The target is a bacterial 8-oxo-dGTP diphosphatase from Alphaproteobacteria.

Target sequence: MKVVAAILVYKEKILAFKRPFSSSNKHLSSKYEFPGGKIKNNELAIHAIRRELNEELEIDIENFKKYYETTFNYPEFKVDLTFYVSKIENLNFNLNAHTEYKLMTIKNLKNLDWLEADYEIIKHLEENGIDEYLS

Starting nanobody, numbered sequentially along its chain: QVQLVESGGGLVQPGGSLRLSCAASGSSFRVNSMGWYRQAPGEQRESVASMLRGGKTKYADSVKGRFTISRDNAKNTVALQMNSLKPEDTAVYYCHANFGGEEQMIKYWGQGTQVTVSS

Here is the predicted structure of the unmutated complex.
């Protein structure tokens, strides 16, 4: 499974998005994540992240930089994750897939209850920063 | 405390029109996005129409050309003009809005208003 996600940066802080409550998917319920989703058949990764942000936040972002790629192993399948970075200039967007967001400094990201698959990217952000990707 | 109050629902024949309205109150924060979701019996809630503070709109494919969203940012109100209504538009319609400051934004929901399209 191939997944894309976006690290959105506003005024040098990172947006973290909270998933809705789910009684059927407790491992996902009310956890924090970066917005994104599965790449569709015959879809380029950059098109997938643009589509997912339009669907989930109702914004159109053209400028993404590839930041980090990794693989996460669930018991029954693997997820290949590609993280993109984009700097945004305003917070004028909708929350179609999430119940809230928080703006976080990198040092405080670890204080949120992240999806298990996302702890690797949080550690990567802490160790490497993101400034080179904000030009 | 934030409250969203919907009005304008009701029973209408196919081909008819209704106008839903929603007012947001109880917060000193600016409202970023406002819009409408609907939920038919036994279905998941789905987005119908939304508008960002800057005026950008998004509509579900099933309502494009029939529904028009508008808002008054000064009064924190949003309206949905629903024309050419079909039986499949029957649902509870929920107003929603994003409230908060720059550090945190939370989505709030209204109580819902019933729209029934039946001959």
């Amino acid at each position: 499974m191939k997944v894309v996600a976006a690290i959105l940066v506003y005024k040098e802080k990172i947006l973290a998005f909270k998933r809705p409550f789910s009684s059927s998917n407790k491992h996902l319920s009310s956890k924090y994540e970066f917005p994104g989703g599965k790449i569709k058949n015959n879809e380029l990764a950059i098109h997938a992240i643009r589509r997912e942000l339009n669907e989930e936040l109702e914004i159109d972002i053209e400028n993404f930089k590839k930041y980090y790629e990794t693989t996460f192993n669930y018991p029954e399948f693997k997820v290949d994750l590609t993280f993109y970075v984009s700097k945004i200039e305003n917070l004028n967007f909708n929350l179609n897939a999430h119940t809230e967001y928080k703006l976080m400094t990198i040092k405080n990201l670890k204080n949120l209850d992240w999806l298990e698959a996302d702890y690797e990217i949080i550690k990567h952000l802490e160790e490497n920063g993101i400034d080179e990707y904000l030009s | 405390q934030v409250q969203l109050v919907e009005s304008g629902g009701g029973l209408v024949q196919p081909g008819g029109s209704l106008r839903l309205s929603c007012a947001a109150s109880g917060s000193s924060f600016r409202v970023n996005s406002m819009g409408w979701y609907r939920q038919a019996p036994g279905e998941q809630r789905e987005s119908v129409a939304s508008m960002l503070r800057g005026g950008k709109t998004k509509y579900a494919d099933s309502v494009k050309g029939r529904f028009t969203i508008s808002r008054d940012n000064a009064k924190n109100t949003v309206a949905l003009q629903m024309n050419s209504l079909k039986p499949e538009d029957t649902a509870v319609y929920y107003c929603h809005a994003n409230f908060g400051g720059e550090e945190q934004m939370i989505k709030y929901w209204g109580q819902g208003t019933q729209v029934t399209v039946s001959s």

All structures and binding effects here are model predictions, and experiments might show otherwise.

The first trial changed the binder's S to R at position 33, in CDR1. This edit appeared strongly unfavorable to predicted binding and was dropped. The serine had packed against the target's N94 and hydrogen-bonded to it. With arginine, no reliable complex could be modelled, perhaps because the long, charged side chain had too little room.

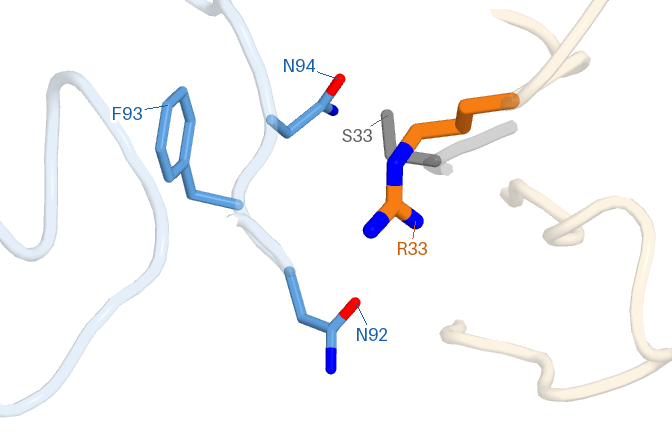
S to R at position 33 near target N92, F93 and N94, with the old side chain gray, the new one orange and target residues blue. Throughout, dashed lines are the polar contacts of just the one model drawn; the discussion ignores those that don't recur across predictions.

Next came two CDR2 edits, K to Q at position 56 and K to L at position 58. The variant's affinity was estimated to be far below that of the starting design, which was retained. Binder K56 had formed a salt bridge with target D60, while binder K58 had hydrogen-bonded to target N54 and rested against target E58. The variant's placement was uncertain. Removing two positive charges beside acidic residues may have been costly, but neither edit was tested alone.

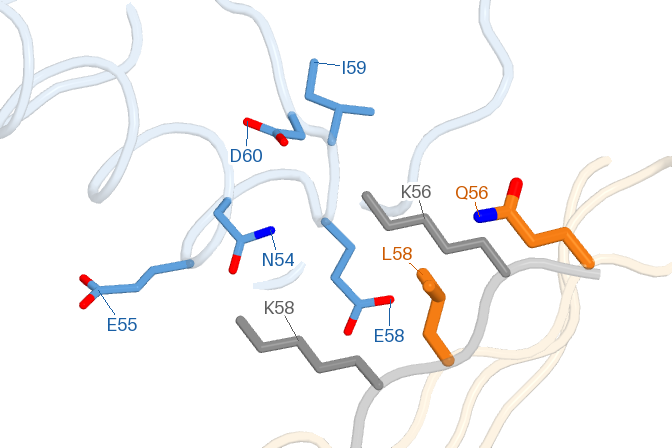
K to Q at position 56 and K to L at position 58, with target N54, E58 and D60.

The third trial changed S to A at position 33. Its predicted effect was stronger binding, and the edit was kept. Alanine still packed on target N94 but could not make serine's hydrogen bond, and binder K58 also lost a bond to target N54. These losses did not explain the gain, although the contrast with arginine suggested that small size mattered more here than a hydroxyl group.

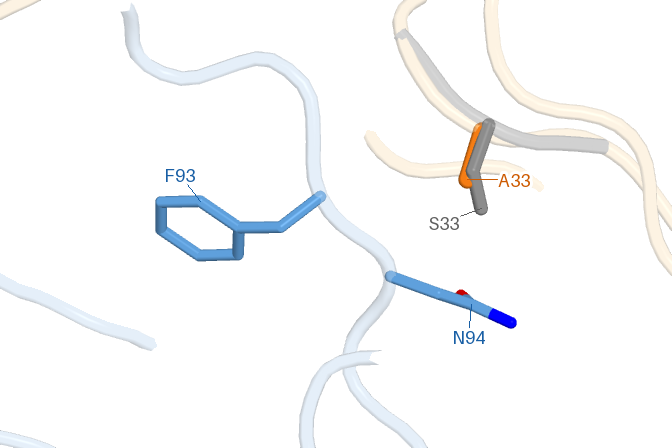
S to A at position 33, with target F93 and N94.

The fourth trial combined G to D at position 54 with K to R at position 58. The pair appeared favorable to predicted binding, and both were carried forward. Glycine had only grazed target N92, whereas aspartate packed against it and formed a hydrogen bond. Arginine, whose guanidinium group offers several donors, bonded to both the backbone and the side chain of target N54, where lysine had retained only the backbone bond. Either edit could have contributed.

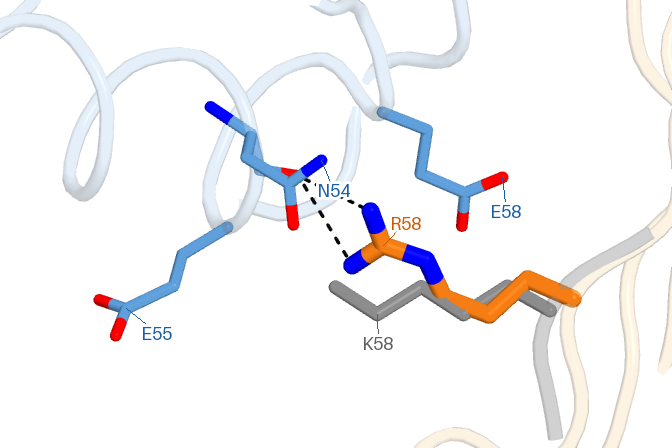
K to R at position 58, with target N54, E55 and E58.

The fifth trial changed N to M at position 32, in CDR1, and K to N at position 107, in CDR3. Estimated affinity was lower than that of the best design so far, so both were discarded. Methionine lost the hydrogen bond that binder N32 had made to the backbone of target L91. The new asparagine preserved lysine's contacts with target L95 and T99, but not its charge.

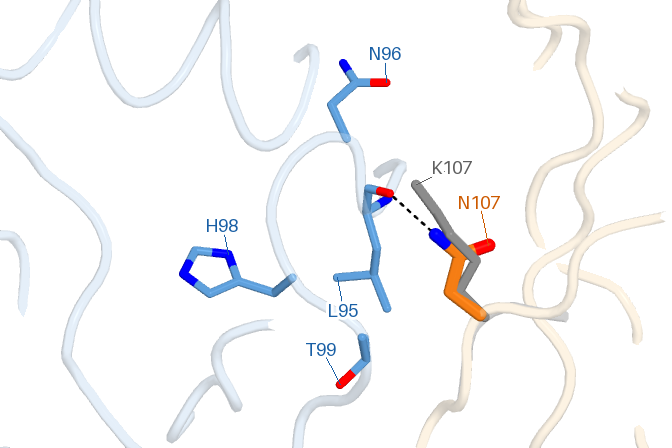
K to N at position 107, with target L95 and T99.

The sixth trial paired N to W at position 32 with G to F at position 101, in CDR3. The predicted result was weaker binding, and neither was kept. Tryptophan packed on target L91 but, like methionine, lacked the backbone hydrogen bond. Phenylalanine made no more than glycine's marginal contact with target Y101, and binder K107 stopped packing on target T99. The aromatic bulk apparently offered little in return.

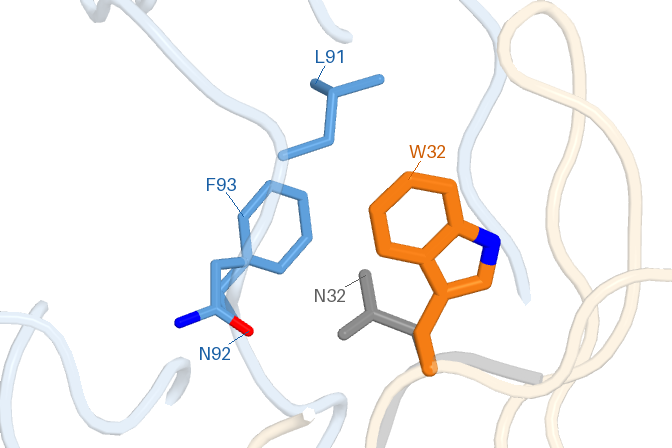
N to W at position 32, with target L91, N92 and F93.

The seventh trial introduced R to K at position 58 and K to T at position 107. Together they seemed inconsequential for predicted binding and were not adopted. Lysine lost the bond to the backbone of target N54, and threonine gave up target L95 while holding on to T99. New contacts may have compensated: binder N32 bonded to the backbone of target F93, and binder N98 and M105 gained contacts with target L95.

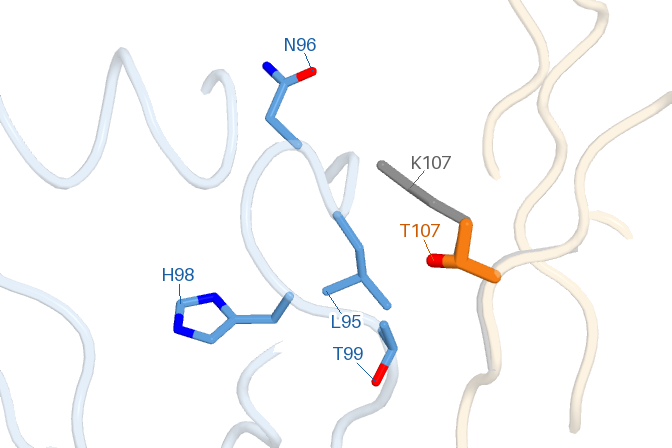
K to T at position 107, with target L95 and T99.

The eighth trial made two CDR3 edits, H to Y at position 96 and E to D at position 103. Affinity was estimated to exceed that of the best design so far, and both were kept. Histidine had scarcely reached target N94, but the longer tyrosine packed against it and hydrogen-bonded to it. Aspartate preserved the salt bridge to target K13 and the backbone bond to target L103. The tyrosine contacts were a plausible, unproven source of the gain, which came despite lost hydrogen bonds from binder Y37 to target N96 and from binder E102 to target Y10.

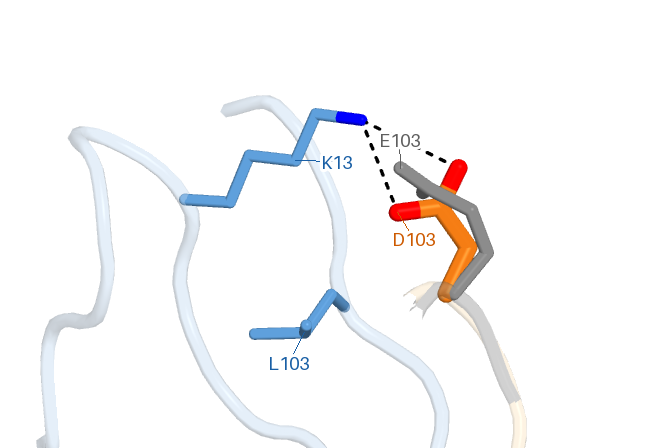
E to D at position 103, with target K13 and L103.

The ninth trial changed Q to I at position 104 and K to R at position 107. Binding was predicted to become neither stronger nor weaker, so the design stayed as it was. Isoleucine still packed on target K102 but lost glutamine's contacts with target E100. Arginine added a hydrogen bond to target N94 while losing packing on T99. Gains and losses may have cancelled.

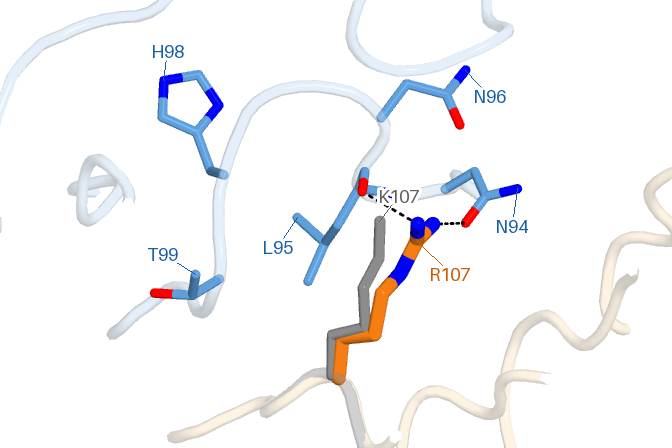
K to R at position 107, with target N94, L95 and T99.

The tenth trial joined G to K at position 100, in CDR3, with K to R at position 107. This pair appeared highly unfavorable to predicted binding and was dropped. Arginine made the same contacts as in the preceding trial. The new lysine packed on target L91, where glycine had had no lasting contact, but binder D54, Y96 and N98 lost packing on target N92, N94 and L95, respectively. Replacing the flexible glycine may have disturbed the loop's fit.

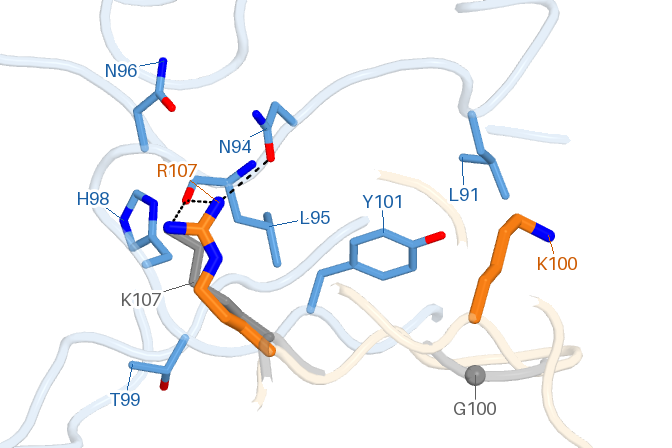
G to K at position 100 and K to R at position 107, with target L91, N94, L95 and T99.

The eleventh trial changed E to L at position 102 and K to L at position 107, both in CDR3. Estimated affinity fell far below that of the best design so far, and both were discarded. Position 102 remained at the fringe of target L103, while leucine at 107 held target T99 but lost L95. Threonine had lost the same contacts without an overall penalty, so these alone did not explain the fall.

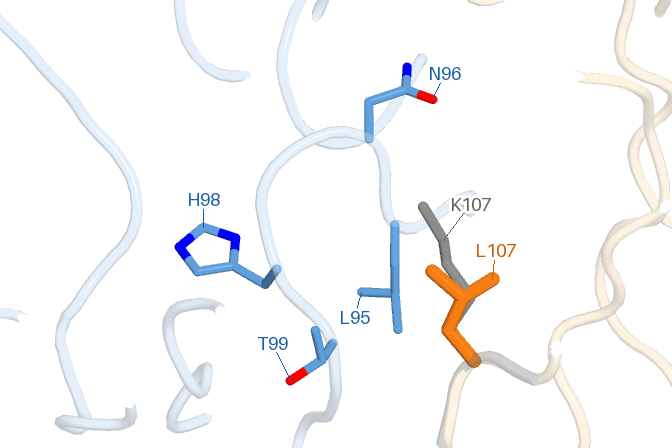
K to L at position 107, with target L95 and T99.

The twelfth trial changed N to L at position 98 and M to V at position 105, also in CDR3. The expected effect was tighter binding, and both were carried forward. Leucine exchanged a hydrogen bond to target N94 for packing against it, and offered target L95 a nonpolar neighbor. Valine kept the packing and backbone bond with target Y101, and its branched shape suits an extended strand. Either could have helped, although binder Q104 and K107 lost some packing.

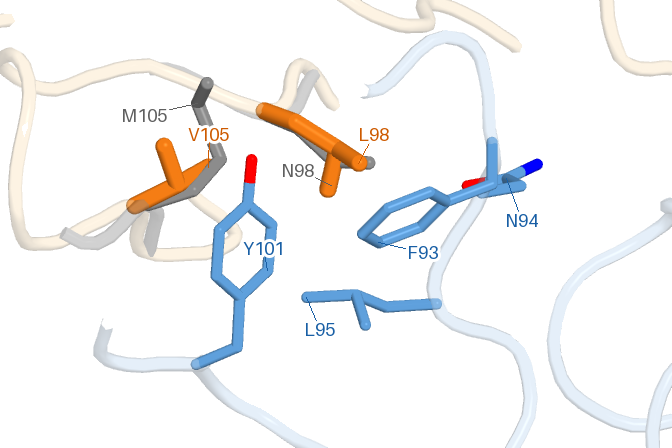
N to L at position 98 and M to V at position 105, with target N94, L95 and Y101.

The thirteenth trial tested K to N at position 107 alone. It appeared strongly unfavorable to predicted binding, so lysine stayed. Asparagine kept the hydrogen bonds to the backbones of target L95 and T99 but no longer packed on T99, and binder A33 lost its packing on target N94. Lysine's length or charge may have mattered in this setting.

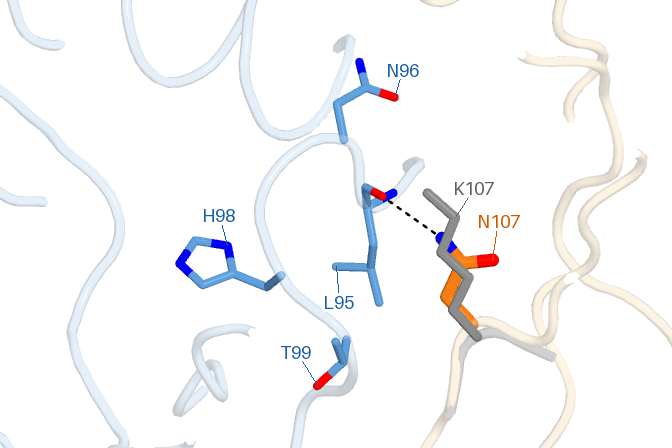
K to N at position 107, with target L95, H98 and T99.

The fourteenth trial combined L to Y at position 98 with D to G at position 103. Estimated affinity was far below that of the best design so far, and neither was kept. No dependable binding arrangement emerged. Tyrosine may have crowded target N94 and L95, where leucine had fitted, and glycine could not supply the salt bridge to target K13.

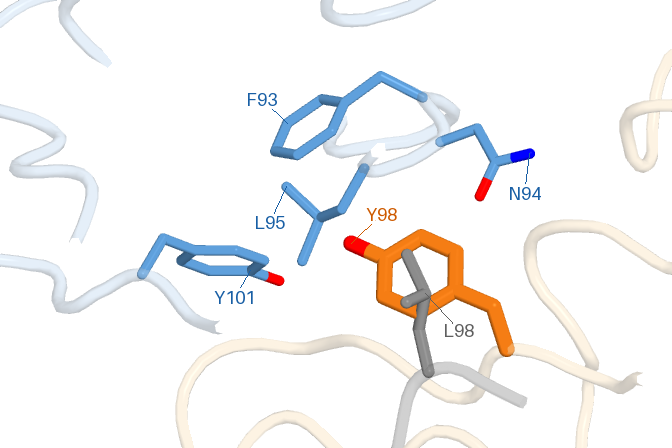
L to Y at position 98, with target F93, N94 and L95.

The fifteenth trial made the CDR2 edits L to I at position 52 and R to K at position 58. The predicted effect was much weaker binding, and both were dropped. Leucine had spanned target N92, F93 and N94, whereas isoleucine, which branches nearer the backbone, packed only on N92. Lysine made no hydrogen bonds to target N54, and binder D54 lost its bond to target N92. Even these conservative edits apparently loosened the fit.

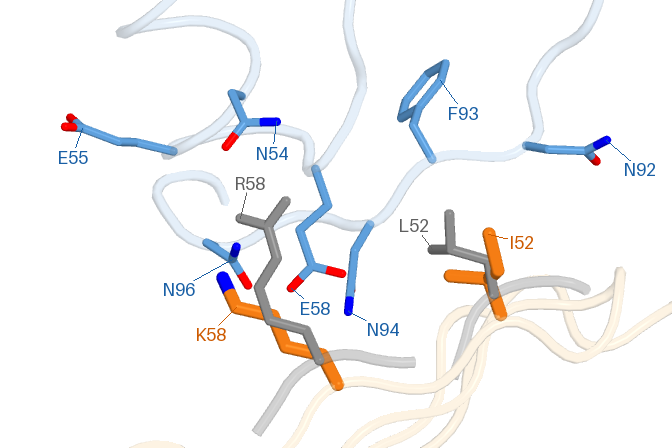
L to I at position 52 and R to K at position 58, with target N54, E58, N92, F93 and N94.

The best design overall came from the twelfth trial. It carried A33, D54, R58, Y96, L98, D103 and V105, had a confidently modelled interface, and was predicted to bind far better than the start.

Final sequence: QVQLVESGGGLVQPGGSLRLSCAASGSSFRVNAMGWYRQAPGEQRESVASMLRDGKTRYADSVKGRFTISRDNAKNTVALQMNSLKPEDTAVYYCYALFGGEDQVIKYWGQGTQVTVSS

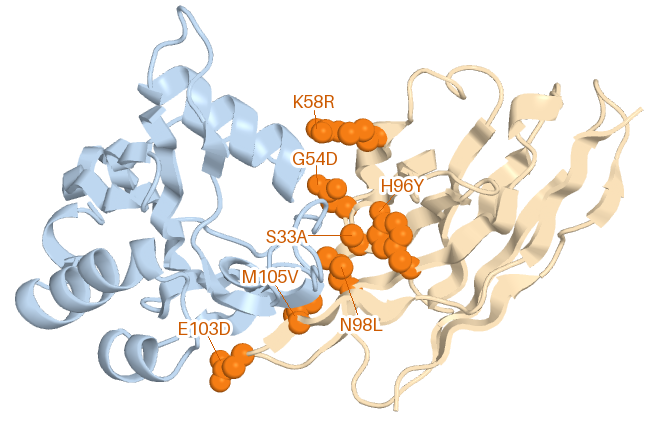
The final complex, with the target pale blue, the binder pale orange and side chains that differ from the start as orange spheres.

The predictions favored a close fit around the target's loop from L91 to L95. On the binder, this meant a small residue at 33, leucines at 52 and 98, and hydrogen-bonding side chains in N32, D54 and Y96. They also favored backbone pairing of binder positions 103, 105 and 107 with the target's strand from T99 to L103, with an acid at 103 facing target K13, a nonpolar residue at 105 against target Y101, and a long basic residue at 107. Arginine at 58 suited target N54 and E58.

The clearest edits to avoid were arginine at 33 and asparagine at 107, each predicted to weaken binding greatly on its own. With less certainty, because they came in pairs, the predictions also disfavored bulk at 32, 98 and 100, isoleucine at 52, and removing the charges at 56, 58 and 103.